Engineer: The target is a bacterial RapZ C-terminal domain-containing protein.

Target sequence: MNKQHPPFPVTLFSFGYKYGAPQDVNLLFDVRFLSNPFHVAELRSHNGTEAVISEFVLGNSDGKMFLEQLQHTVLYYIKRLQESGKESLRVGIGCTGGHHRSVAVTEALAKSITEQGTEVSHFHRDISKESH

Starting binder: GPNSPNVRIEVVVRTFPDGRREYRVTAYERDERGRKVPLLRLVFENQDISLEEGLRMIHGYKPLAKLV

Analyst: Every structure and every effect on binding described here is computed rather than measured.

Engineer: What happens when the binder takes V7T, E53R and Y61F?

Analyst: Predicted affinity rises, making this the incumbent. In the binder's helix, F61 gives up tyrosine's hydrogen bond to the target's D30 backbone but keeps F29 and F66 and adds Q69 and L70, a largely nonpolar patch that plausibly suits phenylalanine. R53 rests against target Y76, which glutamate only grazed. Loop position 7 has no lasting contact either way.

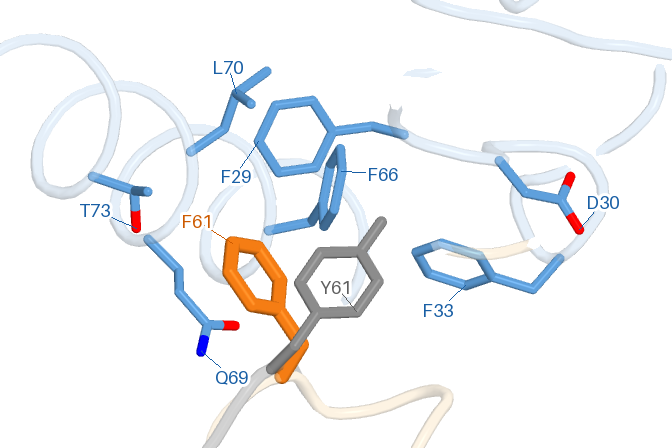
Y61F, with the old side chain gray, the new one orange, and target residues including F29, F66, Q69 and L70 blue. In every panel, a dashed line is a polar contact in that particular model; a bond that most other predictions lack is treated as absent in the text.

Engineer: From there, what about P38V, L39I, I49L and M57L?

Analyst: Predicted binding is far worse, so the incumbent stays. On binder strand 3, P38 and L39 were hydrogen-bonded to target Y17 and D30, while loop I49 and helix M57 covered target Y76 and Y77. The variant cannot be placed reliably, which leaves the cause open.

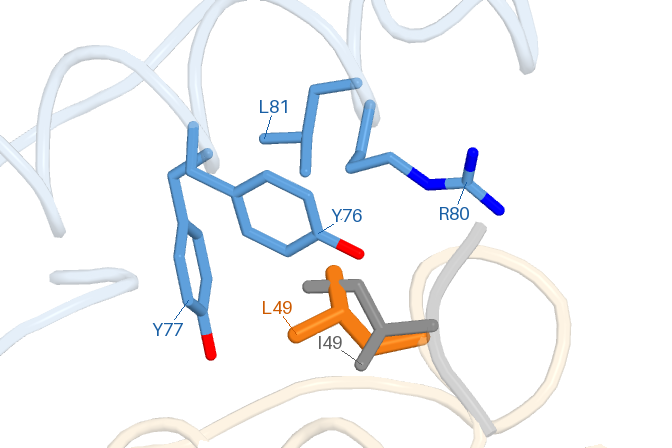
I49L beside target Y76, Y77, R80 and L81.

Engineer: And L40S, R41L, I49L and K62Y?

Analyst: The modelled interface deteriorates sharply, and the set is dropped. The binder shifts, with strand position 40 leaving target F29 and position 41 losing its backbone pairing with target L28. L49 retains only target Y77, and loop Y62 finds no stable partner. Serine may be too small and polar to anchor the strand.

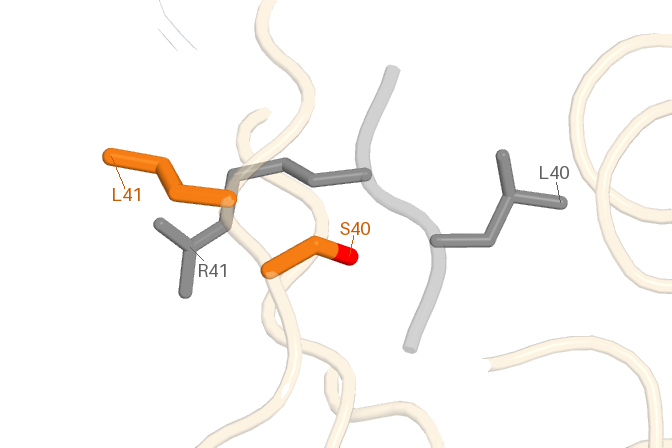
R41L and L40S, with the old binder laid onto the new pose.

Engineer: What does Q47R do alone?

Analyst: Predicted affinity is essentially unchanged, and Q47 stays. This loop glutamine only brushes target R80 and K86. Arginine puts a positive charge near that same lysine, apparently at little cost.

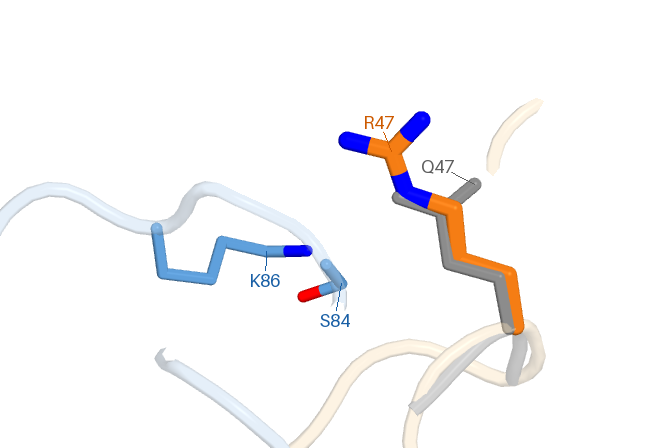
Q47R near target S84 and K86.

Engineer: How does the step with R33K, R41L, M57I and G60S fare?

Analyst: It is predicted to bind better and becomes the incumbent. L41 keeps the backbone pairing with target L28 and adds nonpolar packing against it. In the helix, S60 hydrogen-bonds to target Q69, as glycine's backbone did, and I57 holds target Y76 but releases Y77. Loop position 33 remains out of contact. Elsewhere, binder K66 gains a salt bridge to target D62. No single mutation can take the credit.

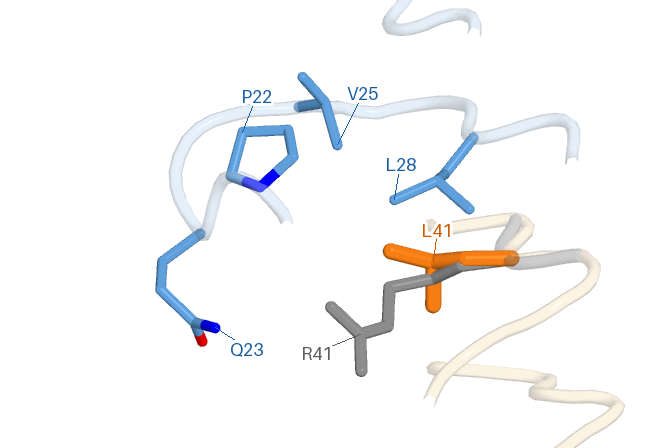
R41L with target P22, Q23, V25 and L28.

Engineer: What comes of L41Q, I49E, R53E and L64F?

Analyst: Predicted affinity falls steeply, so none is kept. Q41 still pairs with target L28 and bonds to V25's backbone, but leucine's packing is gone. E49 and E53 abandon the target helix around Y76, and loop F64 loses target M65 and Q69. Binder D48 also lets go of target R80 and K86. Glutamates probably cover the aromatic surface poorly.

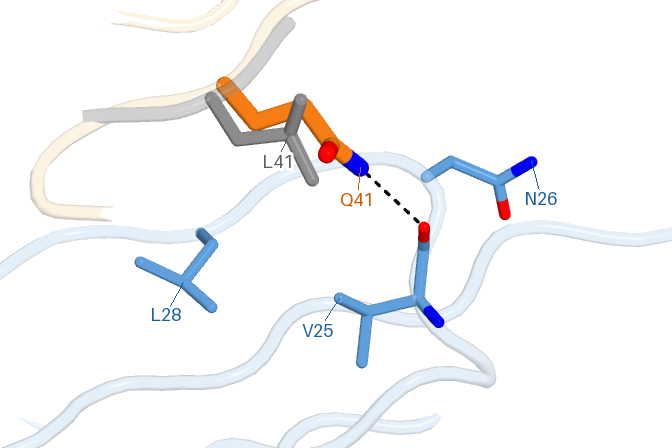
L41Q alongside target V25, N26 and L28.

Engineer: Suppose strand 3 takes V37A, L39N, L42Q and E45K.

Analyst: That design is far less likely to bind, by the model, and is set aside. No dependable pose emerges. The original hydrophobic residues lay against target Y17, D30 and L27, and E45 formed a salt bridge with target K86. Reduced nonpolar contact and the reversed charge could both contribute.

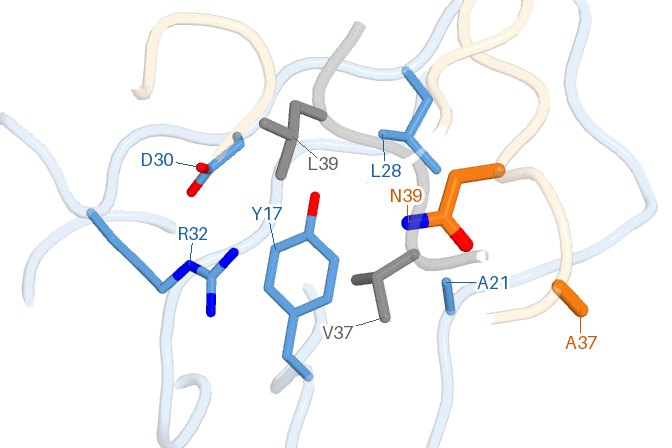
L39N and V37A laid onto the earlier design's pose, near target Y17, L28 and D30.

Engineer: What about the loop mutations I49E, S50A, L64F and K66R?

Analyst: They are predicted to weaken binding greatly, and the incumbent holds. F64 reaches target F33 and F66, E49 forms a salt bridge with target R80, and A50 stays out of contact. R66 trades target D62 for D30 but approaches the positive R32. Losing isoleucine's packing, along with binder D48's hold on target R80 and S84, may outweigh the new contacts.

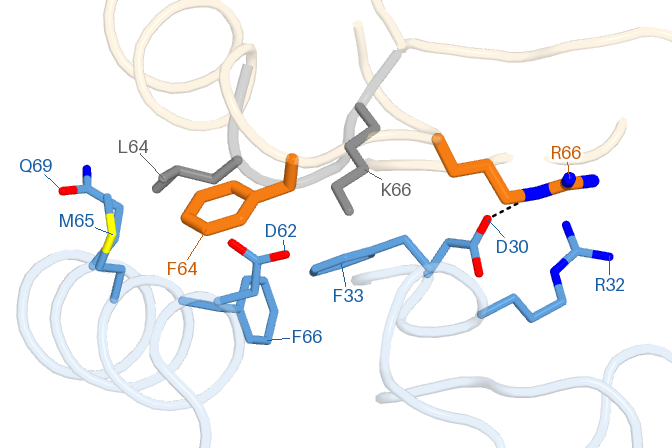
L64F and K66R among target D30, R32, F33, D62, M65 and F66.

Engineer: And L41F, I57V and K66M?

Analyst: Modelled affinity drops a long way, and these are discarded. F41 spreads onto target V25 and N26 while retaining L28. However, the shorter V57 no longer reaches target Y76, and neutral M66 loses the salt bridge to target D62. These modest changes don't fully explain so large a fall.

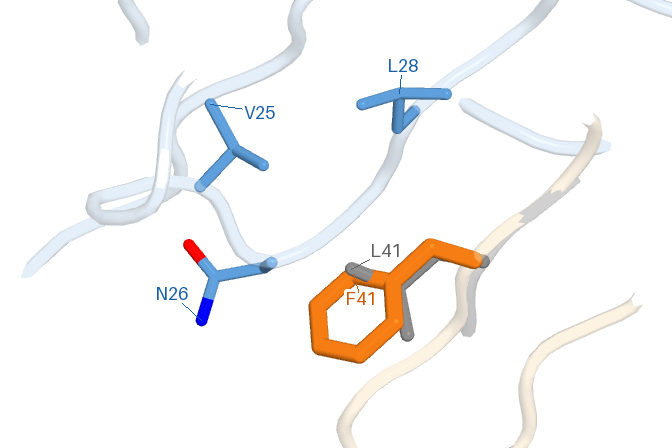
L41F next to target V25, N26 and L28.

Engineer: What does K62Y do by itself?

Analyst: The modelled interface improves, giving a new incumbent. The loop lysine had no persistent contact, and tyrosine only skims target D30, so the benefit may be indirect. Binder P2 now meets target F33 and binder P38 leans on target Y17, although packing on target A21 and L27 fades. This mutation was also in an earlier losing set, which shows how a group can mask a useful change.

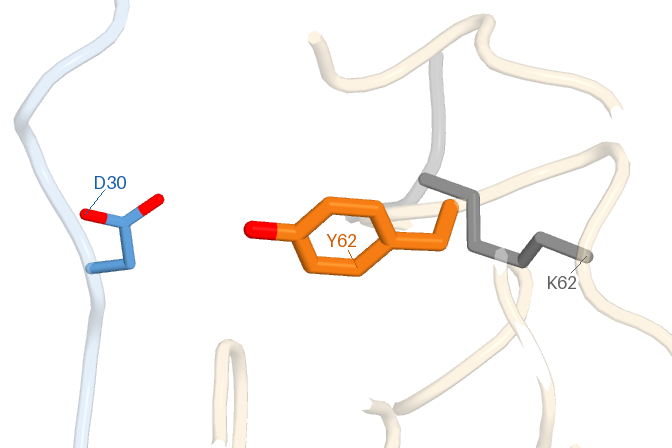
K62Y near target D30.

Engineer: With that in place, how do P2I, L41K, F44K and D48L fare?

Analyst: Far worse in predicted binding, and they are not retained. There is no trustworthy pose to inspect. Binder loop residue D48 had engaged target R80, S84 and K86, and leucine cannot supply its charge. The strand lysines also put charges where nonpolar residues faced target L28 and Y77.

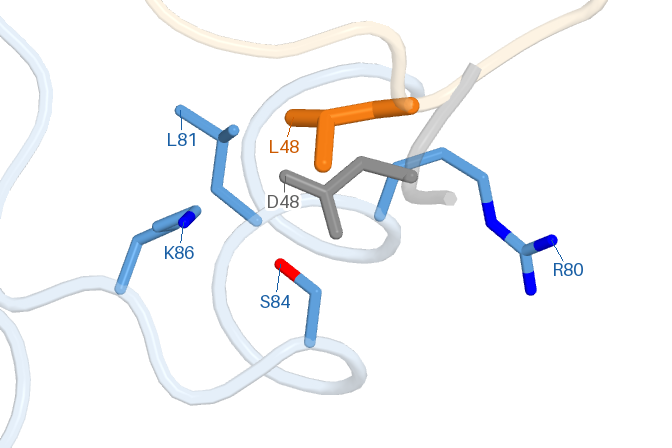
D48L with target R80, L81, S84 and K86.

Engineer: What follows from P2F, L39K, L42M and D48S?

Analyst: Expected affinity plunges, leaving the incumbent in place. Binder P2 had contacted target F33, L39 had paired with target D30, and L42 was only lightly engaged. Serine cannot reproduce D48's salt bridge to target K86, but without a reliable pose that is just one candidate explanation.

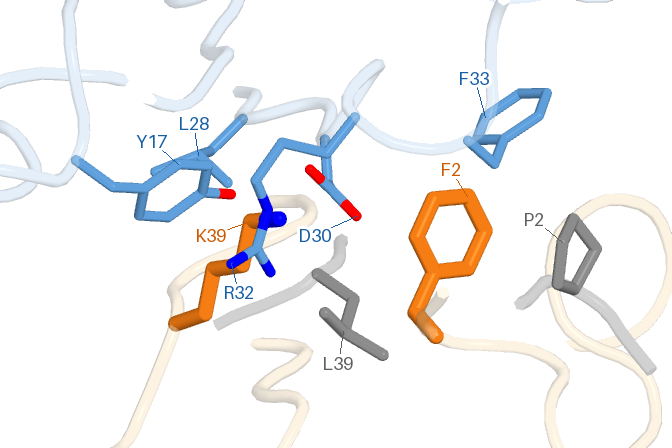
L39K and P2F laid onto the earlier design's pose, beside target D30, R32 and F33.

Engineer: How about P38W, L39V and F44Y?

Analyst: The variant is predicted to bind worse and is dropped. The strand's backbone bonds to target Y17 and D30 survive, and Y44 settles against target Y77. Yet W38, despite its bulk, loses proline's packing on target Y17 and L28, and binder E29 parts from target R32. Proline's compact ring may fit better.

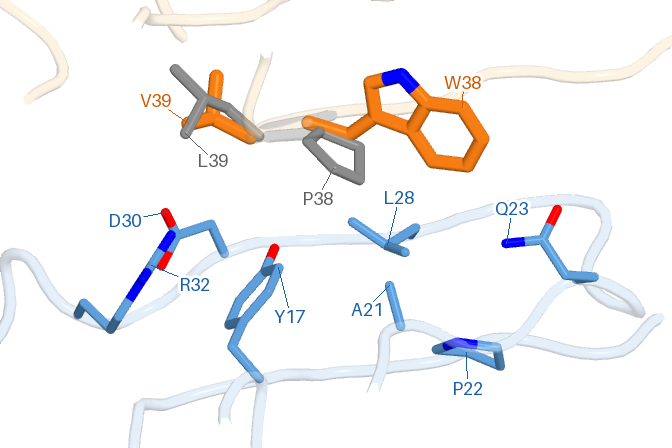
P38W and L39V near target Y17, L28, D30 and R32.

Engineer: What is the result of V37S, L39F, L40F and E45Q?

Analyst: A large fall in predicted affinity, so nothing carries forward. The binder changes position. F40 still meets target F29, but S37 and F39 come away from target Y17 and D30, and Q45 loses the salt bridge to target K86. Both ends of the strand appear to loosen.

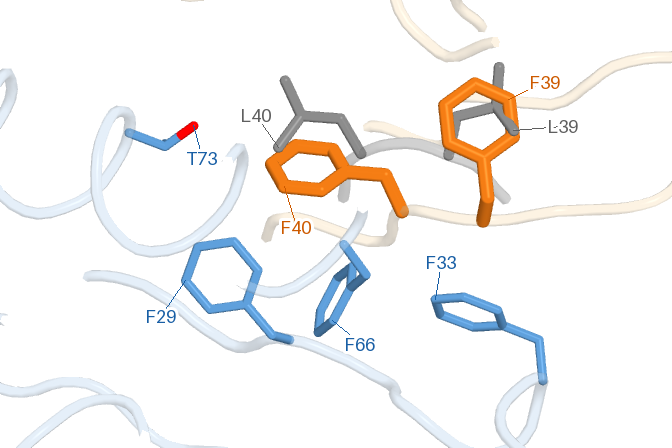
L39F and L40F, with the old binder laid onto the new pose, near target F29, F33, F66 and T73.

Engineer: And L39F, L40F and E45Q with L41K instead?

Analyst: This too is much less likely to bind, by the model, and is rejected. Backbone pairing with target D30 and L28 persists, but K41 loses leucine's packing, and Q45 offers target K86 only a hydrogen bond. Binder V37 and E29 also lose target Y17 and R32. Pairing alone seems insufficient.

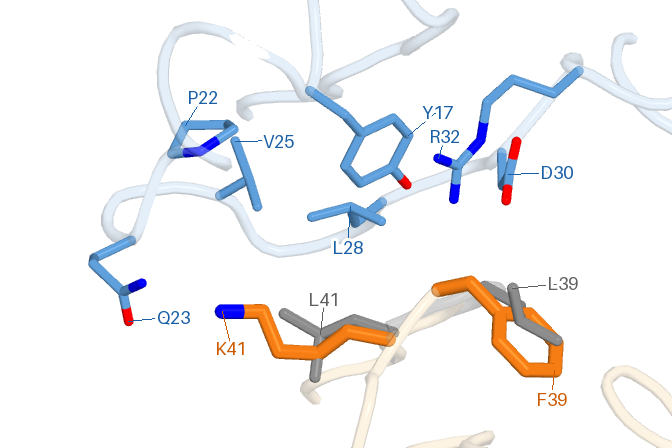
L39F and L41K beside target Y17, V25, L28 and D30.

Engineer: Where does a step with P2R, E29S, I49V and F61Y lead?

Analyst: The modelled interface deteriorates, and the incumbent remains. R2 and Y61 add hydrogen bonds to target Q69, and Y61 also bonds to target T73. Against that, S29 on binder strand 2 loses the salt bridge to target R32, and the smaller V49 merely grazes target Y76. The added bonds apparently don't compensate.

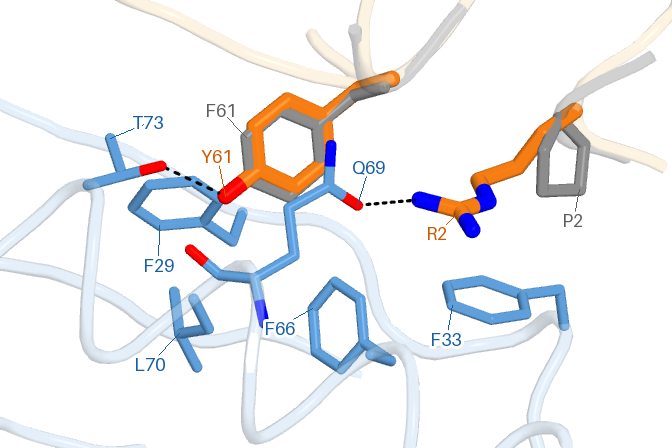
F61Y and P2R among target F29, F33, F66, Q69 and T73.

Engineer: What about E29K, L40V, Q47P and S60N?

Analyst: Computed affinity falls, so these are left behind. K29 loses the salt bridge to target R32, as expected of a charge reversal. N60 touches target Q69 without serine's hydrogen bonds. V40 retains target F29 and P47 stays peripheral, but binder V37 and P38 no longer nestle against target Y17.

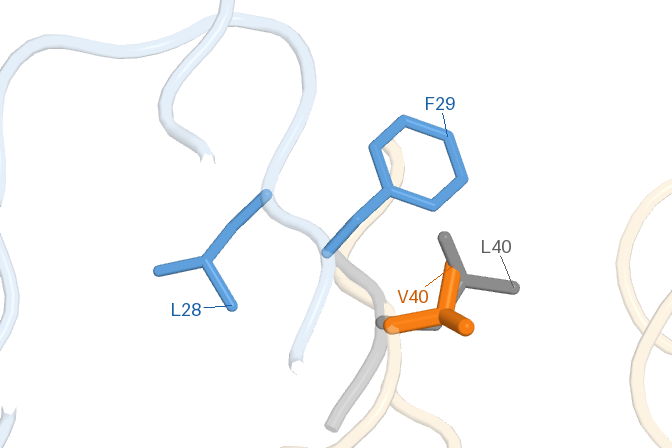
L40V with target L28 and F29.

Engineer: And P38D, L42Y, R53L and F61M?

Analyst: Predicted binding is much poorer, and the incumbent stands. The model cannot settle on a placement. Binder F61 had filled the patch around target F29 and F66, R53 lay on target Y76, P38 fitted against target Y17 and L28, and L42 made only glancing contact. Removing the aromatic ring or adding charge at 38 could be responsible.

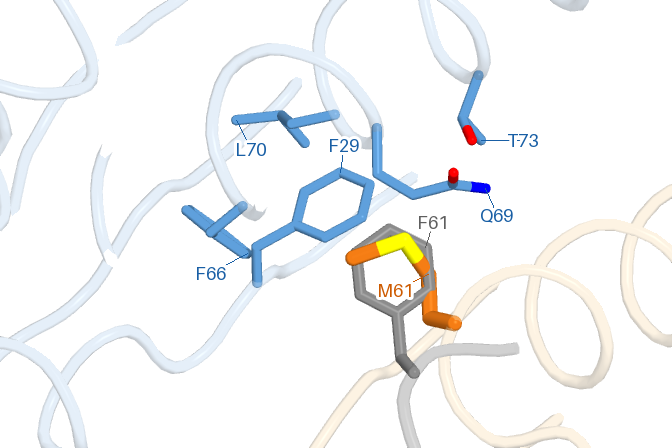
F61M amid target F29, F66, Q69, L70 and T73.

Engineer: Which design is best overall?

Analyst: The one carrying V7T, R33K, R41L, E53R, M57I, G60S, Y61F and K62Y. It is predicted to bind far better than the start, with a confidently modelled interface.

Final binder: GPNSPNTRIEVVVRTFPDGRREYRVTAYERDEKGRKVPLLLLVFENQDISLERGLRIIHSFYPLAKLV

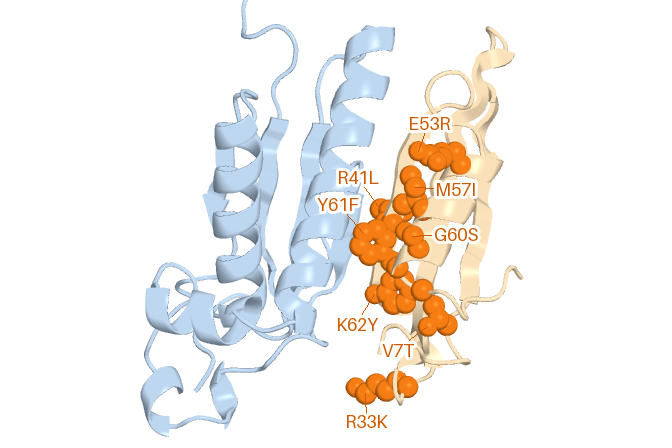
The final complex, with the target pale blue, the binder pale orange, and side chains that differ from the start as orange spheres.

Engineer: What does this target want from a binder?

Analyst: The predictions favor a strand whose backbone at binder positions 39, 41 and 43 pairs with target D30, L28 and N26. They prefer moderately sized nonpolar side chains along it, with V37 and P38 against target Y17 and leucines at 39 to 41. Beside that strand, binder F61 covers target F29 and F66, a small polar S60 bonds to target Q69, and I49, R53 and I57 gather around target Y76. Acidic binder residues at 29, 45 and 48 complement target R32 and K86.

Tyrosine at binder position 62 is the only gain shown in isolation, so the other preferences are inferred from grouped mutations. On that evidence, the predictions disfavor removing those acids, replacing I49 even conservatively, or swapping the strand's nonpolar residues for polar or bulky aromatic ones.